A nanobody interface with an alphaproteobacterial endodeoxyribonuclease

The target was an endodeoxyribonuclease from Alphaproteobacteria, or possibly one domain of it, with the sequence: MGAALPPEYAYESTYLPYTLAHRYLPDFIDAEAKRIVEVKGRFPASDRAKMKAIRQQHPNYHIEIRFQEPNTKIAKNSKTTYAAWCEKNGIAWSKA

The site spanned parts of its helices, strands and connecting loops, offering both side chains and exposed backbone. The starting binder was this nanobody: QVQLVETGGGSVQAGDSLTLSCAASERISSTYSLGWYRQVPGKEREPVAALYWNGKSKNYADSVEGRFTISRDNAKNTMYLRMSSLKPEDTAVYYCAAFDFSSSREYYEYWGQGTQVTVSS

Here is the predicted structure of the unmutated complex.
């Protein structure tokens, strides 16, 4: 069950929020033109969450993702393609 | 060359609504991304809302999601921030911005001088 501790300790009882600052290194950037290009074969949920945060926090950048297969669905039970997801989120896309 | 002027700031009570306007001195291209930012004294200016270059996609800071709406009226050359359910934490100087991505080699950004919004509890 759990480790033996005094009874004052409760197991997995409470969430505590925390934040971490992260640094983002684009695959390609033109810093003077404020343009970012990412190149991706897969676009999993963790990458999508990261790109949404970057999109939200850097409105002054034009962001493009170049996909090997832009018509790939984001999940097996979804109708949303990588391309459609980008369009919804203010991110340009192209086929590599 | 584009000058942006914010209007519509003021003092309101918590729970009230307020709409900020941002008029541009000349036509803003449909390829610009537009943003509203805010700044509390002693802190960095932070993004609040954005309307991206595709004219459809919007994004909001988590703290204002569901309460604020960014929009533009191309005929009036004006963008808006409609703020509802205002909280004292929304007290700040609000700035509008336009980001010109029309050239792949050149980037221009334009900022207003800001308008104060004060929300009393």
């Amino acid at each position: 069950m759990g480790a033996a501790l005094p009874p004052e300790y409760a197991y997995e009882s409470t969430y505590l929020p925390y934040t971490l600052a992260h640094r983002y290194l684009p695959d390609f950037i033109d810093a003077e033109a404020k343009r970012i290009v990412e190149v991706k074969g897969r676009f999993p949920a963790s990458d999508r969450a990261k790109m949404k945060a970057i999109r939200q926090q850097h409105p002054n950048y034009h962001i493009e993702i170049r996909f090997q297969e832009p018509n790939t669905k984001i999940a097996k039970n979804s109708k949303t393609t990588y391309a459609a997801w980008c369009e919804k989120n203010g991110i340009a896309w192209s086929k590599a | 060359q584009v000058q942006l002027v914010e209007t519509g700031g003021g003092s309101v009570q918590a729970g009230d609504s307020l709409t900020l306007s941002c008029a541009a001195s000349e036509r803003i291209s449909s390829t610009y991304s537009l943003g509203w930012y805010r700044q509390v004294p002693g802190k960095e200016r932070e993004p609040v809302a954005a309307l991206y270059w595709n004219g459809k996609s919007k994004n909001y800071a988590d703290s204002v999601e569901g309460r604020f709406t960014i929009s533009r009226d191309n005929a009036k050359n004006t963008m808006y921030l409609r703020m509802s359910s205002l909280k004292p934490e929304d007290t700040a100087v609000y700035y509008c911005a336009a980001f010109d991505f029309s050239s792949s080699r050149e980037y221009y950004e334009y900022w207003g001088q800001g308008t104060q919004v004060t929300v009393s509890s």

All structures were predicted, and every effect on binding was judged from a model's assessment of the interface rather than measured. Numbering runs sequentially along each chain and follows no antibody scheme.

At the start, target Pro59 lay among binder Tyr37, Pro47, Ala50, Tyr52 and Phe99. The binder's CDR2 loop reached target Glu87 to Ala92, while CDR3 covered target Ala33 to Arg35 and Asn60 to His62. Each variant was made from the working design, the best so far, and replaced it only by ranking higher.

Phe99Tyr ranked lower than the starting design. Either ring at this CDR3 position lay against target Pro59 and Asn60, but binder Ala50 lost contact with the proline. The added hydroxyl may have disturbed a close fit.

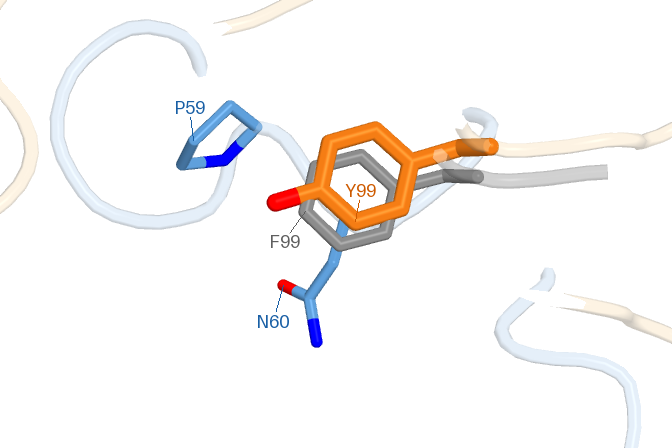
Phe99Tyr beside target Pro59 and Asn60, with the old side chain in gray, the new one in orange and target residues in blue. The close-ups each come from a single predicted structure, whose polar contacts are dashed; the discussion ignores those that don't recur across predictions.

Asn59Thr + Arg105Lys ranked higher and became the working design. Threonine in CDR2 rested against target Gln56 as asparagine had, and lysine in CDR3, like arginine, only grazed target Ala33. The contacts did not explain the gain, and neither mutation could be credited alone.

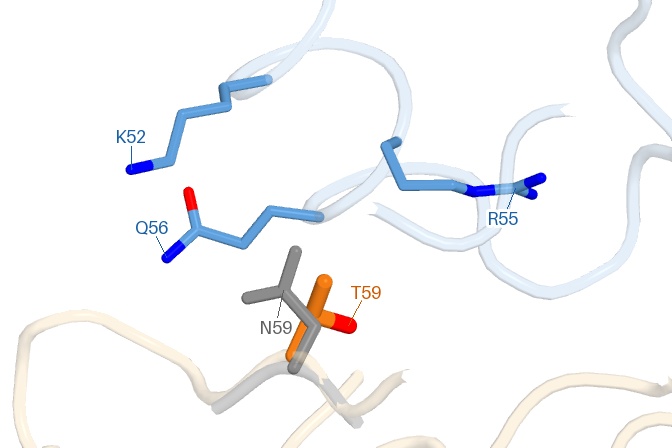
Asn59Thr with target Lys52, Arg55 and Gln56.

With Phe101Ile + Tyr107Ser, the design ranked far lower. In CDR3, Phe101 had lain against target Lys34, Asn60, Tyr61 and His62, its backbone hydrogen-bonded to Arg35, while Tyr107 had covered target Ala33 and Lys34. The variant could not be placed reliably, perhaps because the smaller side chains could not replace so much aromatic surface.

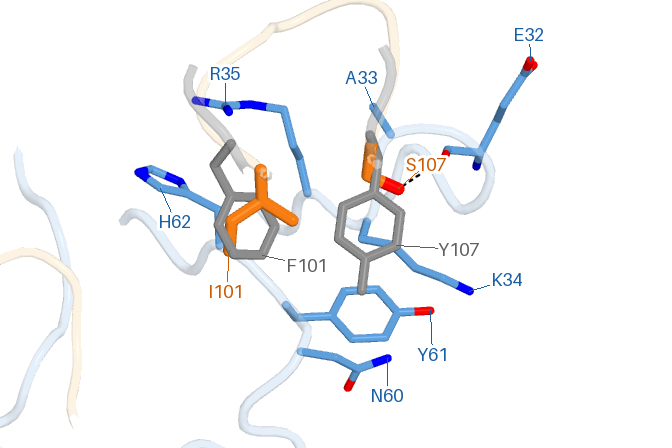
Phe101Ile + Tyr107Ser with target Glu32 to Arg35 and Asn60 to His62.

Asn54Ser, in CDR2, ranked far lower. Asparagine had hydrogen-bonded to the backbone of target Glu87, whereas the shorter serine found no stable partner. Binder Tyr52 also lost contact with target Pro59, and binder Trp53 with target His62, suggesting that in this working design the bond helped to seat the loop.

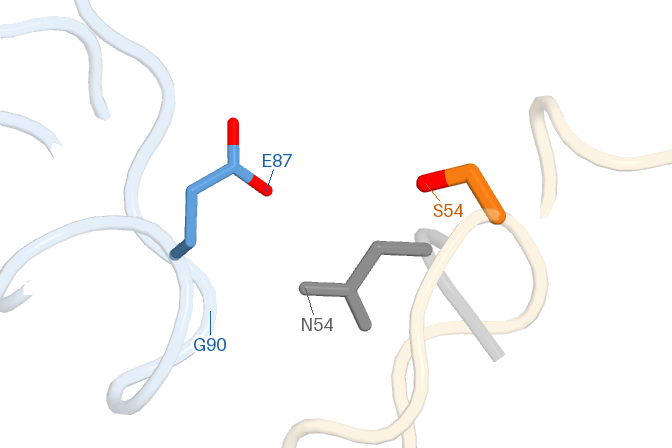
Asn54Ser with target Glu87 and Gly90.

The Ser57Glu variant ranked far below the working design. This CDR2 serine had hydrogen-bonded to the backbone of target Glu87, Lys88 and Gly90 and touched Asn89. Glutamate gave no dependable pose, plausibly because it is longer, negatively charged and unable to donate hydrogen bonds to the carbonyls at a helix end.

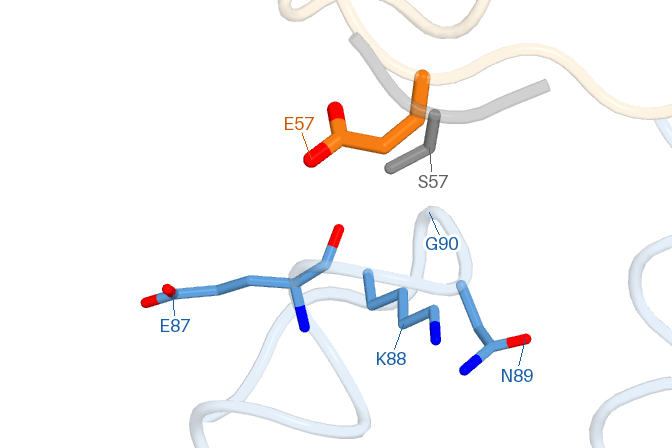
Ser57Glu with target Glu87, Lys88, Asn89 and Gly90.

Tyr52Phe left the ranking essentially unchanged and was not kept. The CDR2 ring still met target Arg55, Pro59 and Gly90, although the hydrogen bond to the Arg55 backbone disappeared. The ring therefore seemed to matter more than its hydroxyl.

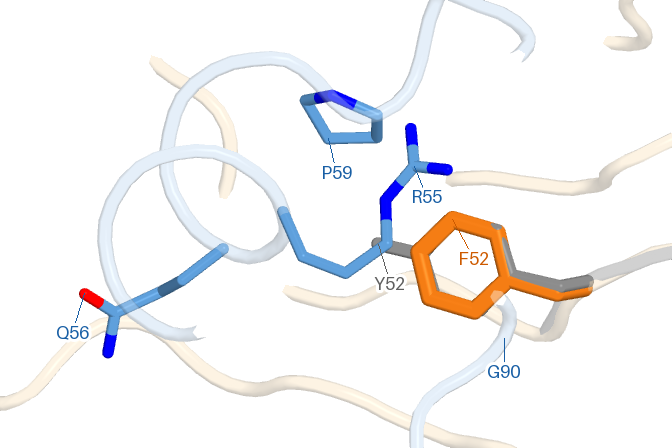
Tyr52Phe with target Arg55, Gln56, Pro59 and Gly90.

Thr59Asp ranked lower. Aspartate preserved the contact with target Gln56, but Tyr37 in the binder framework lost its contact with target Pro59. A charged group is costly to withdraw from water, which may have made it less suitable here than neutral threonine.

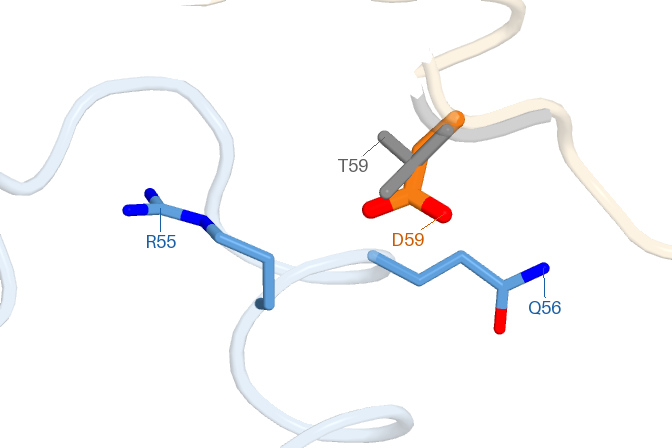
Thr59Asp with target Arg55 and Gln56.

A lower ranking followed Trp53Ser. The large CDR2 indole had spanned target His62, Ile91 and Ala92, where serine made no lasting contact. Binder Tyr52 gained a hydrogen bond to target Arg55, but binder Asn54 and Ser57 lost theirs to the target backbone at Glu87 and Lys88, respectively, and binder Phe101 parted from target Asn60. Tryptophan probably supplied nonpolar surface and also positioned its neighbours.

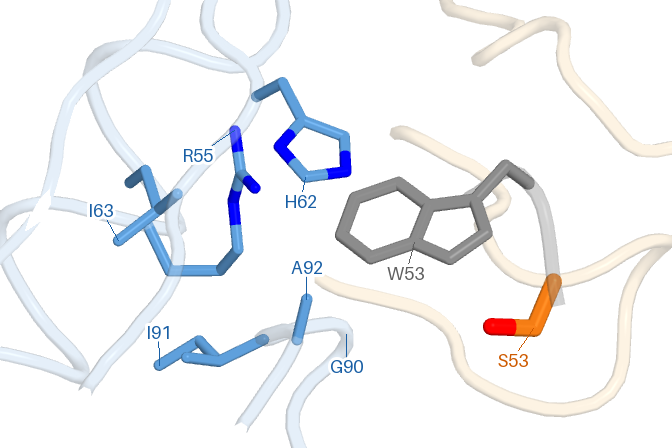
Trp53Ser with target Arg55, His62, Ile63 and Gly90 to Ala92.

Ser33Asn, in CDR1, ranked higher and was carried forward. Serine had only brushed target Pro59, whereas asparagine hydrogen-bonded to the backbone of target Pro59 and Tyr61. Its longer reach and its amide, which can both donate and accept, apparently outweighed the loss of contact between binder Trp53 and target His62.

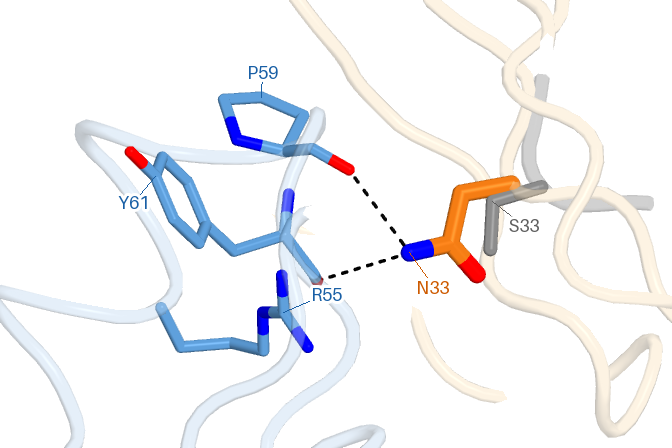
Ser33Asn with target Arg55, Pro59 and Tyr61.

Against this new working design, Thr59Arg ranked far lower. Threonine had sat against target Gln56, but arginine left the binder's position uncertain. Its length, or its positive charge near target Lys52 and Arg55, may have been responsible.

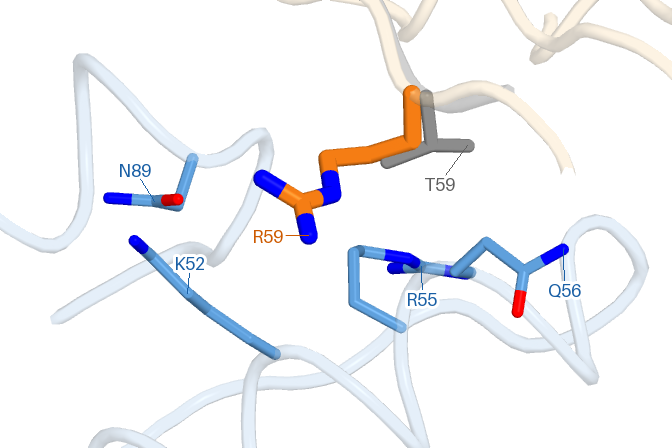
Thr59Arg with target Lys52, Arg55, Gln56 and Asn89.

Phe99Ser ranked far lower, and no reliable complex emerged. The mutation removed the ring that had covered target Pro59 and Asn60. Aromatic faces stack favorably on proline, an interaction that a small polar side chain presumably could not replace.

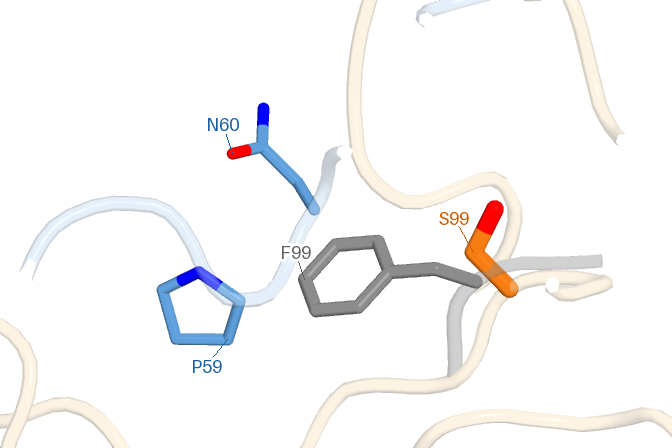
Phe99Ser, overlaid on the earlier design's pose, with target Pro59 and Asn60.

The paired mutations Ala50Gly + Phe101Met ranked far lower. Glycine in CDR2 gave up alanine's contact with target Pro59. Methionine kept the backbone hydrogen bond to target Arg35 and the contacts with Asn60, Tyr61 and His62, but not Lys34. Binder Ser103 and Ser104 gained contacts with target Arg35, while binder Asp62 lost its hydrogen bond to target Gln56. Poorer packing at either mutated position could have caused the decline.

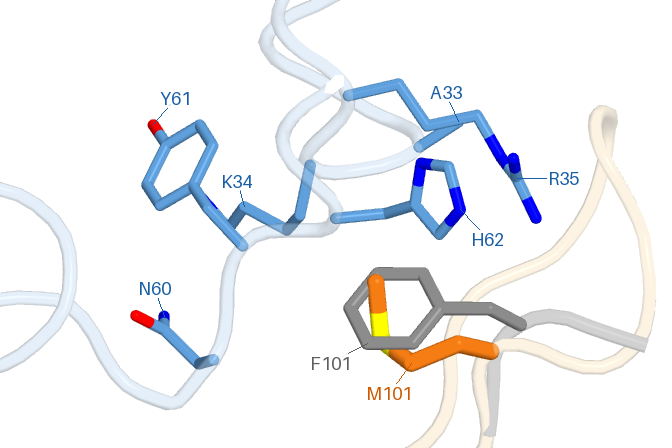
Phe101Met with target Ala33 to Arg35 and Asn60 to His62.

Phe99Met ranked far below the working design. Where phenylalanine had rested on target Pro59 and Asn60, methionine yielded no trustworthy pose. Taken with the tyrosine and serine variants, this suggested that hydrophobicity alone was insufficient and that a flat, unsubstituted ring fitted best.

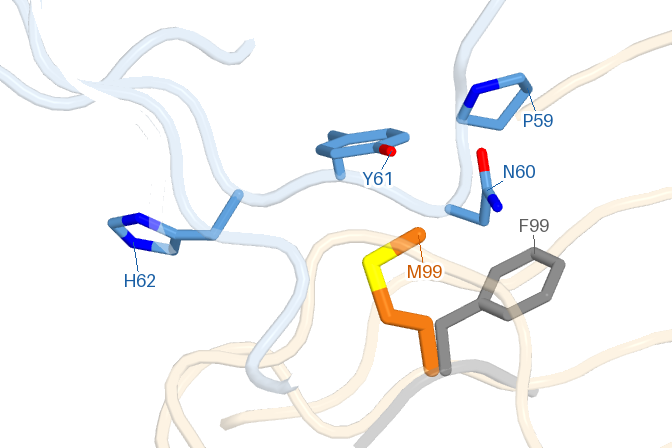
Phe99Met, overlaid on the earlier design's pose, with target Pro59 to His62.

With Thr59Glu, the design ranked far lower. Threonine's contact with target Gln56 gave way to an uncertain placement of the binder. Charges of both signs had now fared poorly, the longer side chains most of all, which pointed to a preference for a compact, neutral residue.

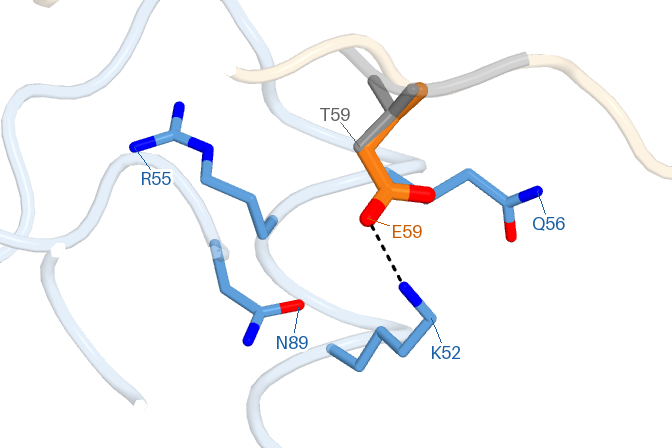
Thr59Glu with target Lys52, Arg55, Gln56 and Asn89.

Tyr52Arg + Phe101Leu ranked far lower and produced no convincing pose. The binder lost one ring from target Arg55, Pro59 and Gly90, and another from target Lys34 and Asn60 to His62. Lost aromatic packing and repulsion from target Arg55 were both plausible causes, but could not be separated.

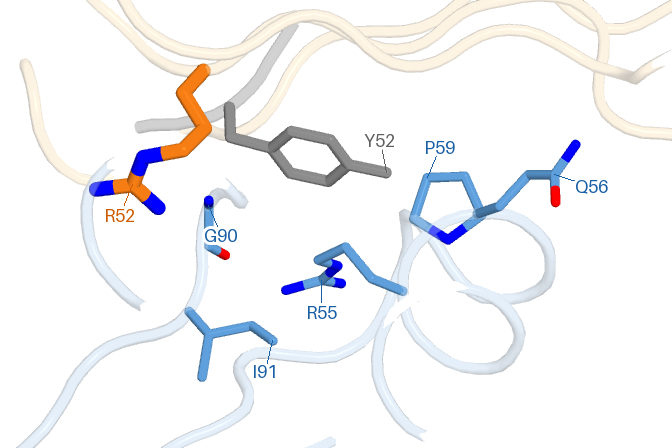
Tyr52Arg, overlaid on the earlier design's pose, with target Arg55, Gln56, Pro59, Gly90 and Ile91.

Asn54Ser, made this time in the presence of Asn33, ranked higher and was kept. Serine again gave up the hydrogen bond to the target Glu87 backbone without finding a stable partner, and binder Tyr52 again left target Pro59. Now, however, Tyr52 gained a hydrogen bond to target Arg55, and binder Trp53 settled against target Glu87 and Gly90. Only Ser33Asn distinguished the two backgrounds, so its hold on the target backbone may have allowed CDR2 to shift productively.

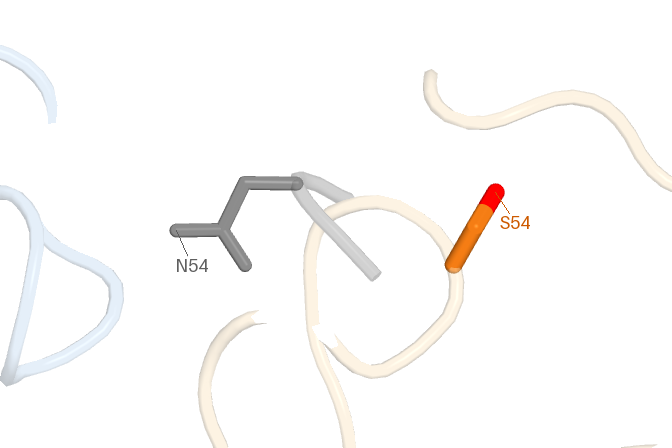
Asn54Ser, with the old binder overlaid on the new pose and no target residue near enough to be drawn.

This last variant was the best overall and ranked far higher than the start, with a confidently predicted interface. It carried Ser33Asn + Asn54Ser + Asn59Thr + Arg105Lys, giving the sequence: QVQLVETGGGSVQAGDSLTLSCAASERISSTYNLGWYRQVPGKEREPVAALYWSGKSKTYADSVEGRFTISRDNAKNTMYLRMSSLKPEDTAVYYCAAFDFSSSKEYYEYWGQGTQVTVSS

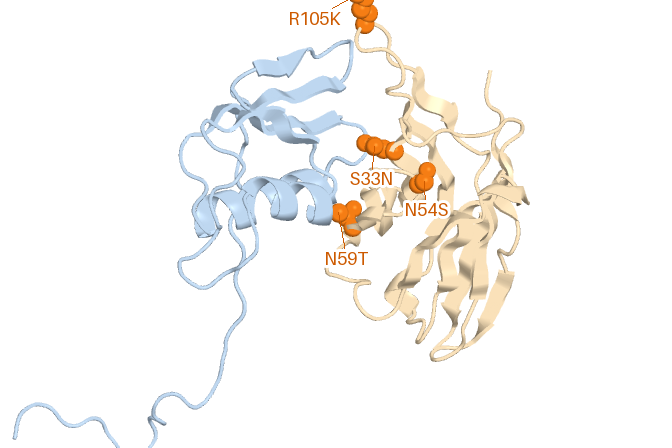
The final complex, with the target in pale blue, the binder in pale orange and side chains that differ from the start as orange spheres.

Overall, the predictions favored a binder that enclosed target Pro59 and laid aromatic rings on the surrounding surface. Binder Tyr37, Pro47, Ala50 and Phe99 formed the enclosure, with phenylalanine preferred at 99 over tyrosine, methionine and serine. Position 52 accepted tyrosine or phenylalanine, and position 53 preferred tryptophan to serine. Binder Ala50, Phe101 and Tyr107 also appeared worth keeping, although they were changed only in paired mutations.

Among polar residues, the predictions favored short, neutral side chains: binder Asn33 and Ser57 to hydrogen-bond with the target backbone, and Thr59 beside target Gln56. Serine was preferred at binder position 54 only once Asn33 was present. For predicted binding, the changes to avoid were removing the interface's aromatic rings and introducing charged side chains, especially long ones, at binder positions 57 and 59.